Our starting design was a nanobody modelled against the ferredoxin subunit of methanesulfonate monooxygenase from Pseudomonadota.

Here is the target: MNADDPTWSKLCSLAELKEDALHPMEIDGIPVLVVNGRDKRLVIPRSCPHMANSLAEGAFDGHVLTCTKHLWQWSIDEGGEPVGMAEAPLLCYETLESNGELFCRAATELKYEHEDDDA

And here is the starting nanobody: QVQLVESGGGLVQPGGRLRLSCAASGFKSSNILIQWYRQSPGTERELVAAILLAGGLTDYGDSVKGRFTISRDNAKTTVYLEMNSLKPEDTATYYCSAQYGLKGYWGRGTQVTVSS

Predicted structure:
Amino acid sequence: MNADDPTWSKLCSLAELKEDALHPMEIDGIPVLVVNGRDKRLVIPRSCPHMANSLAEGAFDGHVLTCTKHLWQWSIDEGGEPVGMAEAPLLCYETLESNGELFCRAATELKYEHEDDDA
Amino acid sequence: QVQLVESGGGLVQPGGRLRLSCAASGFKSSNILIQWYRQSPGTERELVAAILLAGGLTDYGDSVKGRFTISRDNAKTTVYLEMNSLKPEDTATYYCSAQYGLKGYWGRGTQVTVSS
Repeated sequence: MNADDPTWSKLCSLAELKEDALHPMEIDGIPVLVVNGRDKRLVIPRSCPHMANSLAEGAFDGHVLTCTKHLWQWSIDEGGEPVGMAEAPLLCYETLESNGELFCRAATELKYEHEDDDA
Repeated sequence: QVQLVESGGGLVQPGGRLRLSCAASGFKSSNILIQWYRQSPGTERELVAAILLAGGLTDYGDSVKGRFTISRDNAKTTVYLEMNSLKPEDTATYYCSAQYGLKGYWGRGTQVTVSS
């Protein structure tokens, strides 16, 4: 993948990201969450896969993200795979890191099934 | 070494109460999810309650909300399940489980029997 491809939008500088932290951001009006883990980072929708709740307020130790409502958990190191009680993986936006910059490709907002009822 | 030890199970009459304990040791971090599951013969394990030790966030299965309370001691080494208004349907083996990083840990279980 090449950062010169016009479908990539710059999301942020990697230097802006605090270690082991969650960073709510937007790309082209789409709300996203940068999960800056110890060993891996992901860009995900802010919505919890389980039900309406924001992951931006989740507990995060640099490796495992926990939703505050029903305590579902995901391994960030494994790309958002569910652990413990969680029954669905995180949806992840495509990303590219180049020259200290984080790029994201988000043509449309990724949404979970429970979000289909909303208008 | 990670260890989970349950205690407090027993026989109790309908409407009674019990307190289960899960002693947790050998963890290097306080960001641990402790869960109580239960299982009756011929059924799958059912989530009863959960607590995230670092922040004290809790959740409950629908069948026990308002009757059971999960809590932790000040040292964050023991998790309690206070079971009130017990029903025959609460009869099961109760298991303490911990999610710590990518690994799940399970206790041996303690039997709770609600019967007159």

Residues are numbered sequentially along each chain, not by an antibody scheme. Every structure, and the effect of every swap, was inferred from computer predictions rather than measured.

The nanobody sat across a patch of strands and loops. In CDR1, N31 hydrogen-bonded to the target's D61, while L33 lay against target L71 and Q73. In CDR2, L52 met target T66, L57 met T68 and L71, and D59 met H70 and L71. The binder's Q35, A50 and framework L47 gathered around the target's M85. From CDR3, Q99 reached target V83, and L102 reached S75 and E78. Each round made swaps in the best design so far, which I'll call the template.

## Round 1: CDR3

The first variant, G101->L/L102->Y, ranked lower than the starting design. G101 had only grazed the target's V64, and L102 had rested on target S75 and E78. With both enlarged, the nanobody could no longer be placed confidently. Crowding is a plausible reason, though neither swap was tested alone.

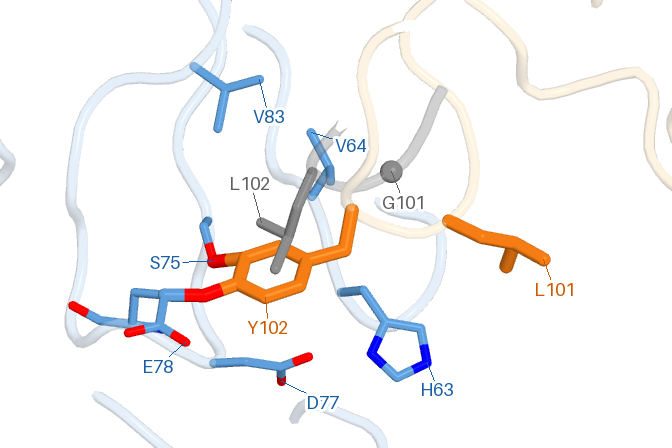
G101->L/L102->Y, with old side chains in gray, new ones in orange, and target residues including V64, S75, E78 and V83 in blue. Only one of the repeated predictions is pictured each time, with dashes for its possible hydrogen bonds; the discussion ignores those that don't recur across predictions.

## Round 2: CDR2

L57->W was predicted to be harmful, so the template stayed. The leucine had fitted against the target's T68 and L71, whereas the tryptophan variant had no reliable binding pose. Here a single swap was responsible, which suggests that this spot could not easily house a large, rigid double ring.

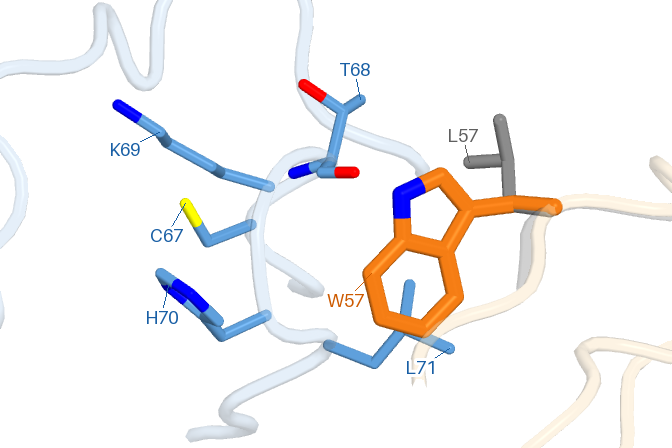
L57->W, laid onto the template's pose, near target T68, K69, H70 and L71.

## Round 3: CDR1 and CDR2

With L33->F/D59->V, predicted affinity fell. Both original residues had touched the target's L71, with L33 also meeting target Q73 and D59 meeting target H70. The variant's placement was uncertain, so we can only guess whether the bulkier ring, the lost carboxylate or both did the damage.

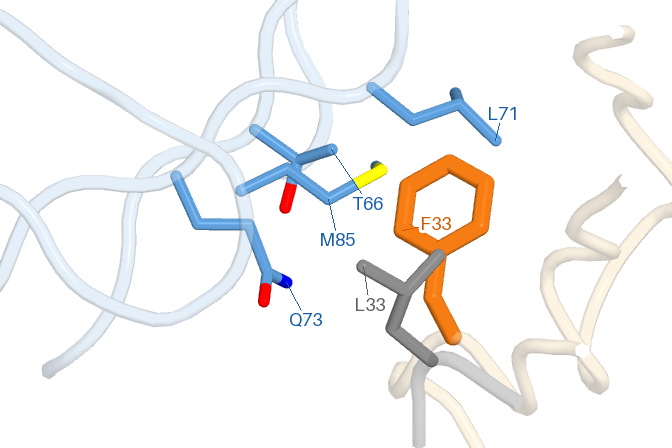
L33->F, superimposed on the template's pose, with target T66, L71, Q73 and M85.

## Round 4: Two CDR2 leucines

Next came L52->W/L57->R, which was predicted to be damaging. The leucines had covered the target's T66, T68 and L71, and no convincing pose emerged without them. That modestly sized, partly nonpolar surface may have been a poor match for added bulk and charge. The starting design remained the template.

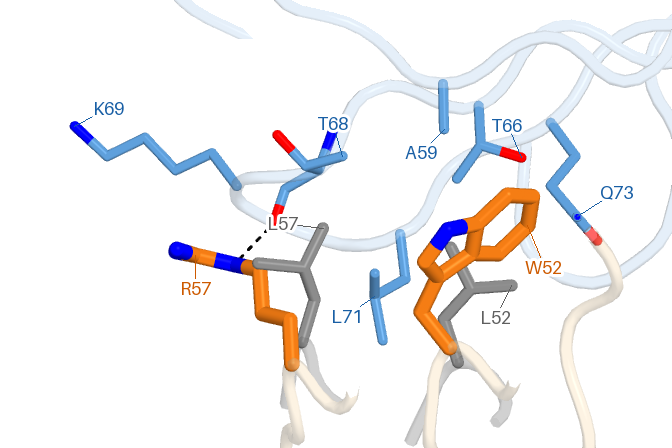
L52->W/L57->R beside target A59, T66, T68 and L71.

## Round 5: CDR1

K28->T/N31->Y ranked higher and became the template. Position 28 had no lasting contact with the target before or after. At position 31, tyrosine gave up asparagine's hydrogen bond to the target's D61 but still lay against that residue. A broad ring may have been worth more than an exposed hydrogen bond, for which water competes, although the gain belonged to the pair.

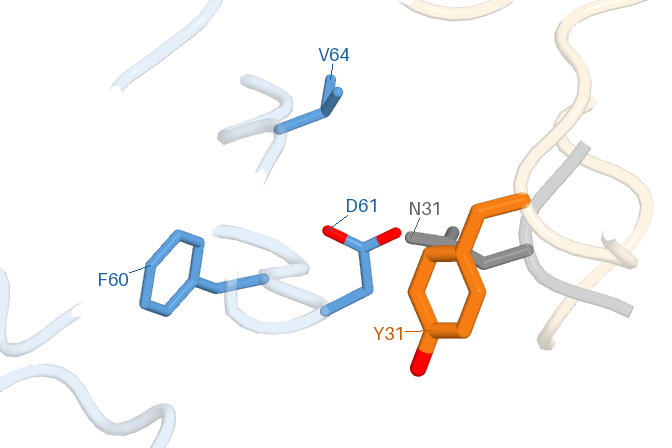
N31->Y with target F60, D61 and V64.

## Round 6: CDR3

Predicted affinity fell with Q99->L/Y100->K, and the pair was dropped. In the template, Q99 had leaned on the target's V83 and G84, and Y100 had hydrogen-bonded to target D61. The variant had no dependable pose. Although lysine can pair with aspartate, offering that opposite charge was evidently not enough in this combination.

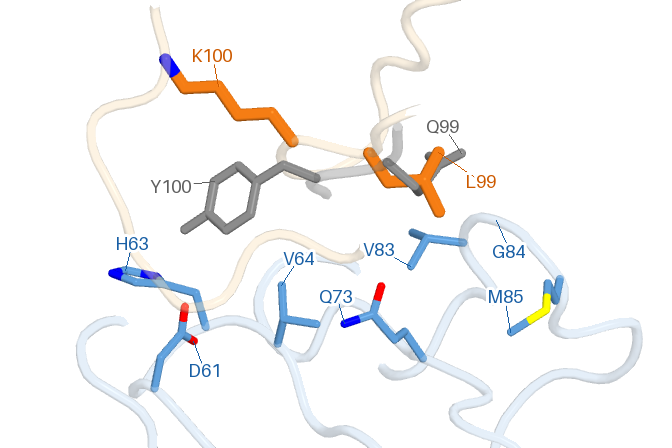
Q99->L/Y100->K among target D61, V64, V83, G84 and M85.

## Round 7: A CDR2 glycine

G55->L was predicted to be helpful and was carried forward. The glycine had made no consistent contact, and the leucine only brushed the target's A59. Elsewhere, however, the binder's Y31 spread onto target A59 and F60, and its Y100 settled against target D61. The benefit may therefore have been indirect, with a less flexible CDR2 adjusting how the other loops sat.

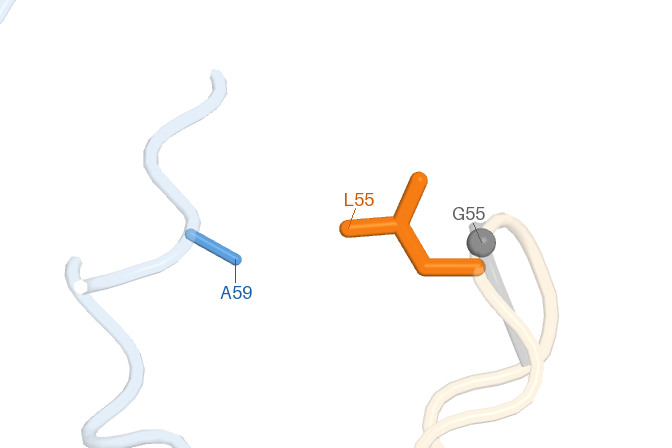
G55->L next to the target's A59.

## Round 8: CDR1

With S30->K/L33->V, predicted affinity rose, giving a new template. Unlike the serine, K30 lightly touched the target's D61, a plausible charge match. The smaller V33 kept leucine's contacts with target L71 and Q73.

Around them, the interface shifted. The binder's Y31 gained a backbone hydrogen bond to target Q73, L52 moved from target T66 to L71, and Q99 came to rest on target V83, while Y100 let go of D61. Perhaps valine let CDR1 settle closer, but its share cannot be separated from lysine's.

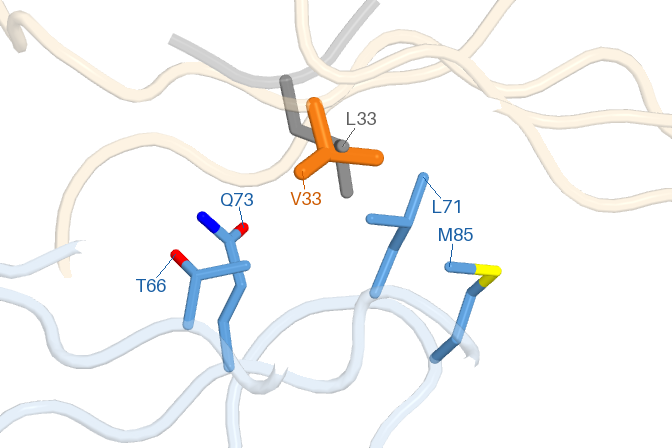
L33->V facing target T66, L71, Q73 and M85.

## Round 9: Two alanines

S29->A/G101->A was predicted to be advantageous, and both swaps were kept. Position 29 skimmed the target's D61 before and after, while position 101 lost a faint touch on target V83. These contacts did not explain the gain.

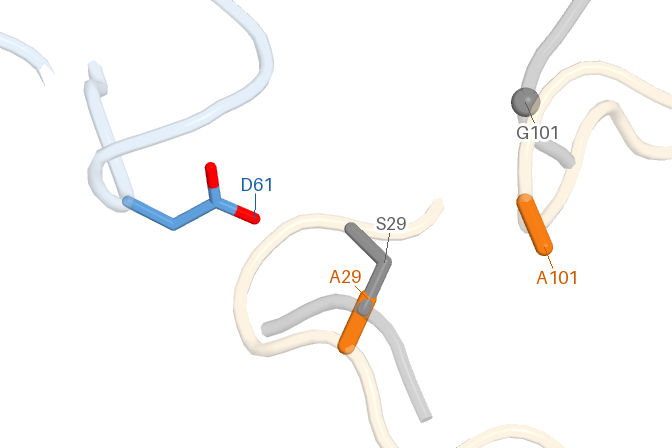
S29->A/G101->A, shown with the target's D61.

## Round 10: CDR2 and CDR3

The pair L57->V/A101->G ranked lower and was set aside. L57 had been resting on the target's T68, whereas the shorter valine met target L71 instead. Position 101 held no stable contact in either form. Losing T68 was the visible change, although glycine's extra flexibility could also have mattered.

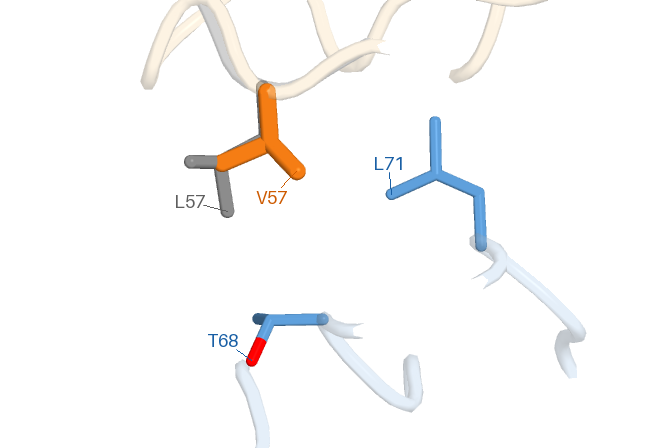
L57->V beside target T68 and L71.

## Round 11: CDR3

Y100->D/L102->V raised predicted affinity and joined the template. Neither tyrosine nor aspartate at position 100 held on to the target. L102 had lain against target E78, while valine only grazed S75, E78 and V83. Smaller side chains may have suited this edge of the interface, but no firm new contact accounted for the result.

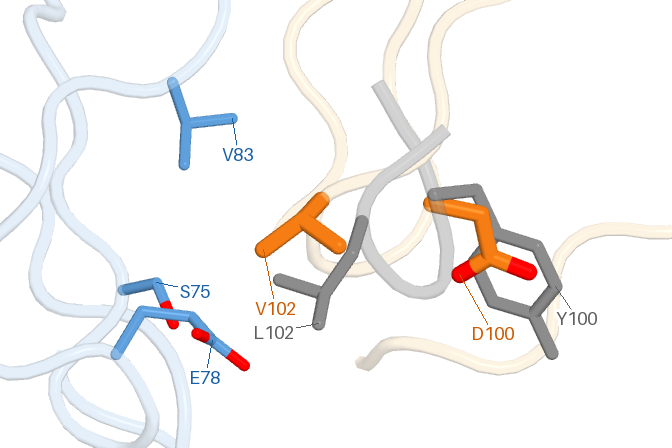
Y100->D/L102->V with target S75, E78 and V83.

## Round 12: Both ends of CDR2

A50->Y/D59->K ranked far lower than the template and was discarded. The tyrosine kept alanine's contact with the target's M85 and also reached L71. The lysine lost aspartate's contact with target H70 and barely reached K69. Elsewhere, the binder's K30 gained a backbone hydrogen bond to target D61, and L57 met target L71.

So added contacts did not guarantee a better design. Tyrosine may have crowded the space around M85, or lysine may have been repelled by the target's K69.

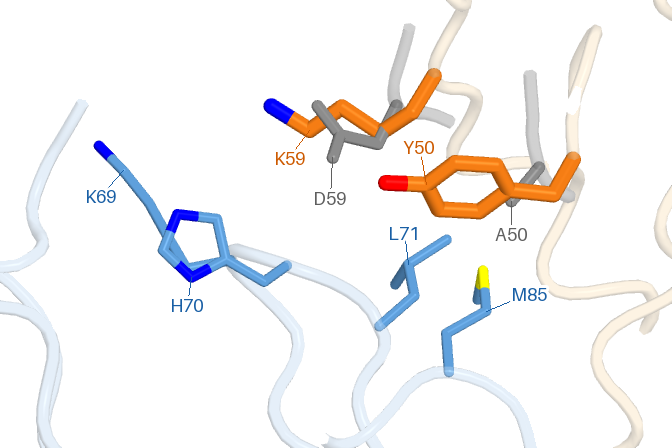
A50->Y/D59->K near target K69, H70, L71 and M85.

## Round 13: CDR2 and CDR3

L57->H/A101->G was predicted to be tolerated, ranking about level, so the template stood. Histidine kept leucine's contact with the target's T68, position 101 still brushed target V64 and V83, and the binder's L52 regained target T66. Round 10 had included the same glycine swap on an earlier template, so the comparison suggests that reaching T68 mattered more than being strictly nonpolar.

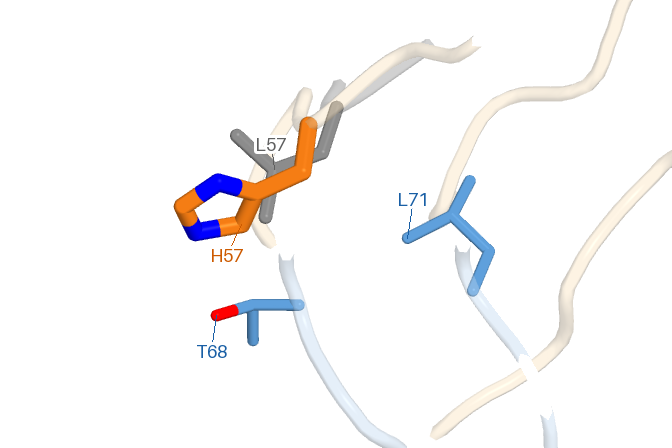
L57->H alongside target T68 and L71.

## Round 14: CDR2

Predicted affinity fell steeply with A50->E/L57->S, and neither swap was kept. A50 had sat against the target's M85 and L57 against its T68, but the variant could not be positioned with confidence. Glutamate would bring bulk and charge beside a nonpolar methionine, and serine might fall short of T68. Either could have contributed.

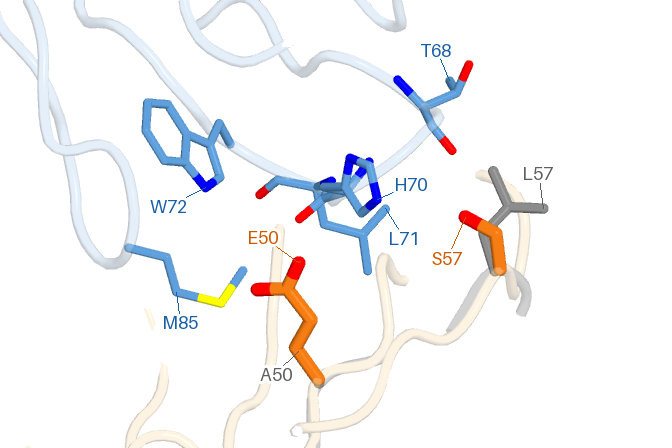
A50->E/L57->S, overlaid on the template's pose, with target T68, H70, L71 and M85.

## Round 15: CDR1 and CDR3

I32->V/A101->G was predicted to be harmless but no improvement, leaving the template unchanged. Position 32 had no persistent target contact with either side chain, and position 101 kept its light touch on target V64 and V83. The binder's Q99 gained a hydrogen bond to the backbone of target G84, and V102 pressed against V83, without a net benefit.

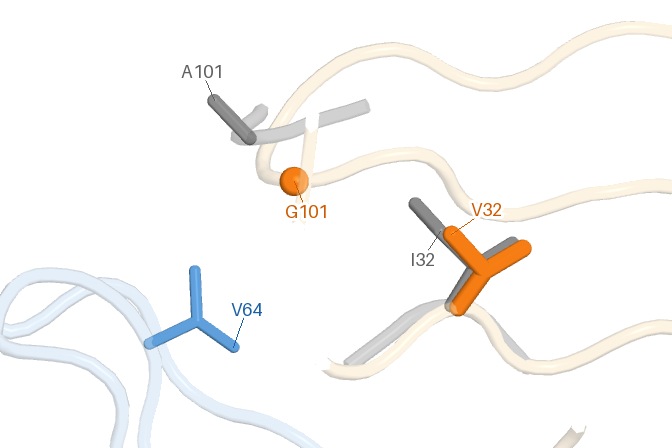
I32->V/A101->G, shown with the target's V64.

## Round 16: CDR1 and CDR3

With Y31->F/A101->G, predicted affinity held about steady, and the template was retained. Like tyrosine, phenylalanine covered the target's A59, F60 and D61 and kept the backbone hydrogen bond to Q73. Position 101 again skimmed target V64 and V83. The tyrosine hydroxyl thus appeared dispensable, with the ring supplying the packing.

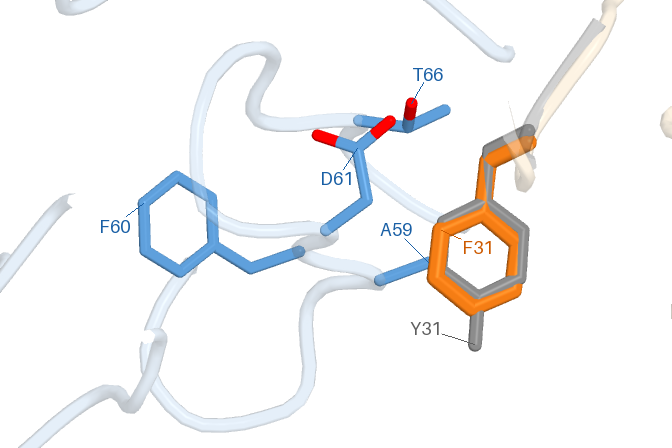
Y31->F against target A59, F60, D61 and T66.

## What the predictions favored

The best design was the template from round 11, which ranked far higher than the start and had a confidently predicted interface. It carried K28->T/S29->A/S30->K/N31->Y/L33->V/G55->L/Y100->D/G101->A/L102->V.

Here is its sequence: QVQLVESGGGLVQPGGRLRLSCAASGFTAKYIVIQWYRQSPGTERELVAAILLALGLTDYGDSVKGRFTISRDNAKTTVYLEMNSLKPEDTATYYCSAQDAVKGYWGRGTQVTVSS

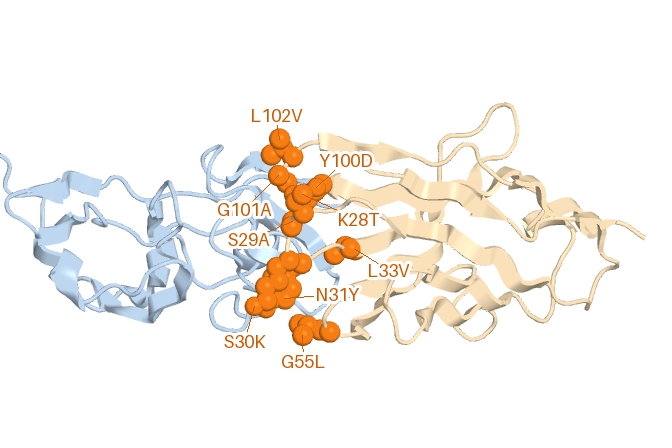
The whole final complex, with the target in pale blue, the binder in pale orange, and side chains that differ from the start as orange spheres.

So what did this target want? In CDR1, the predictions favored an aromatic ring at 31 over target A59, F60 and D61, lysine at 30 beside D61, and a compact valine at 33 against L71 and Q73, though each arrived with a partner swap. In CDR2, they favored leucine at 52 on target L71, a medium-sized leucine or histidine at 57 reaching T68, and aspartate at 59 by H70. Leucine at 55 helped on its own despite scant contact. The binder's Q35, L47 and small A50 surrounded target M85, while Q99 lay on target V83 and G84, followed by small residues at 100 to 102.

The clearest thing to avoid was tryptophan at 57. On the weaker evidence of paired swaps, the predictions also disfavored shortening 57, placing large rings at 33 or 52, and adding bulk at 101 and 102. Both of the steepest predicted losses included a larger residue at 50, so the safer choice beside the target's M85 was to keep that position small and nonpolar.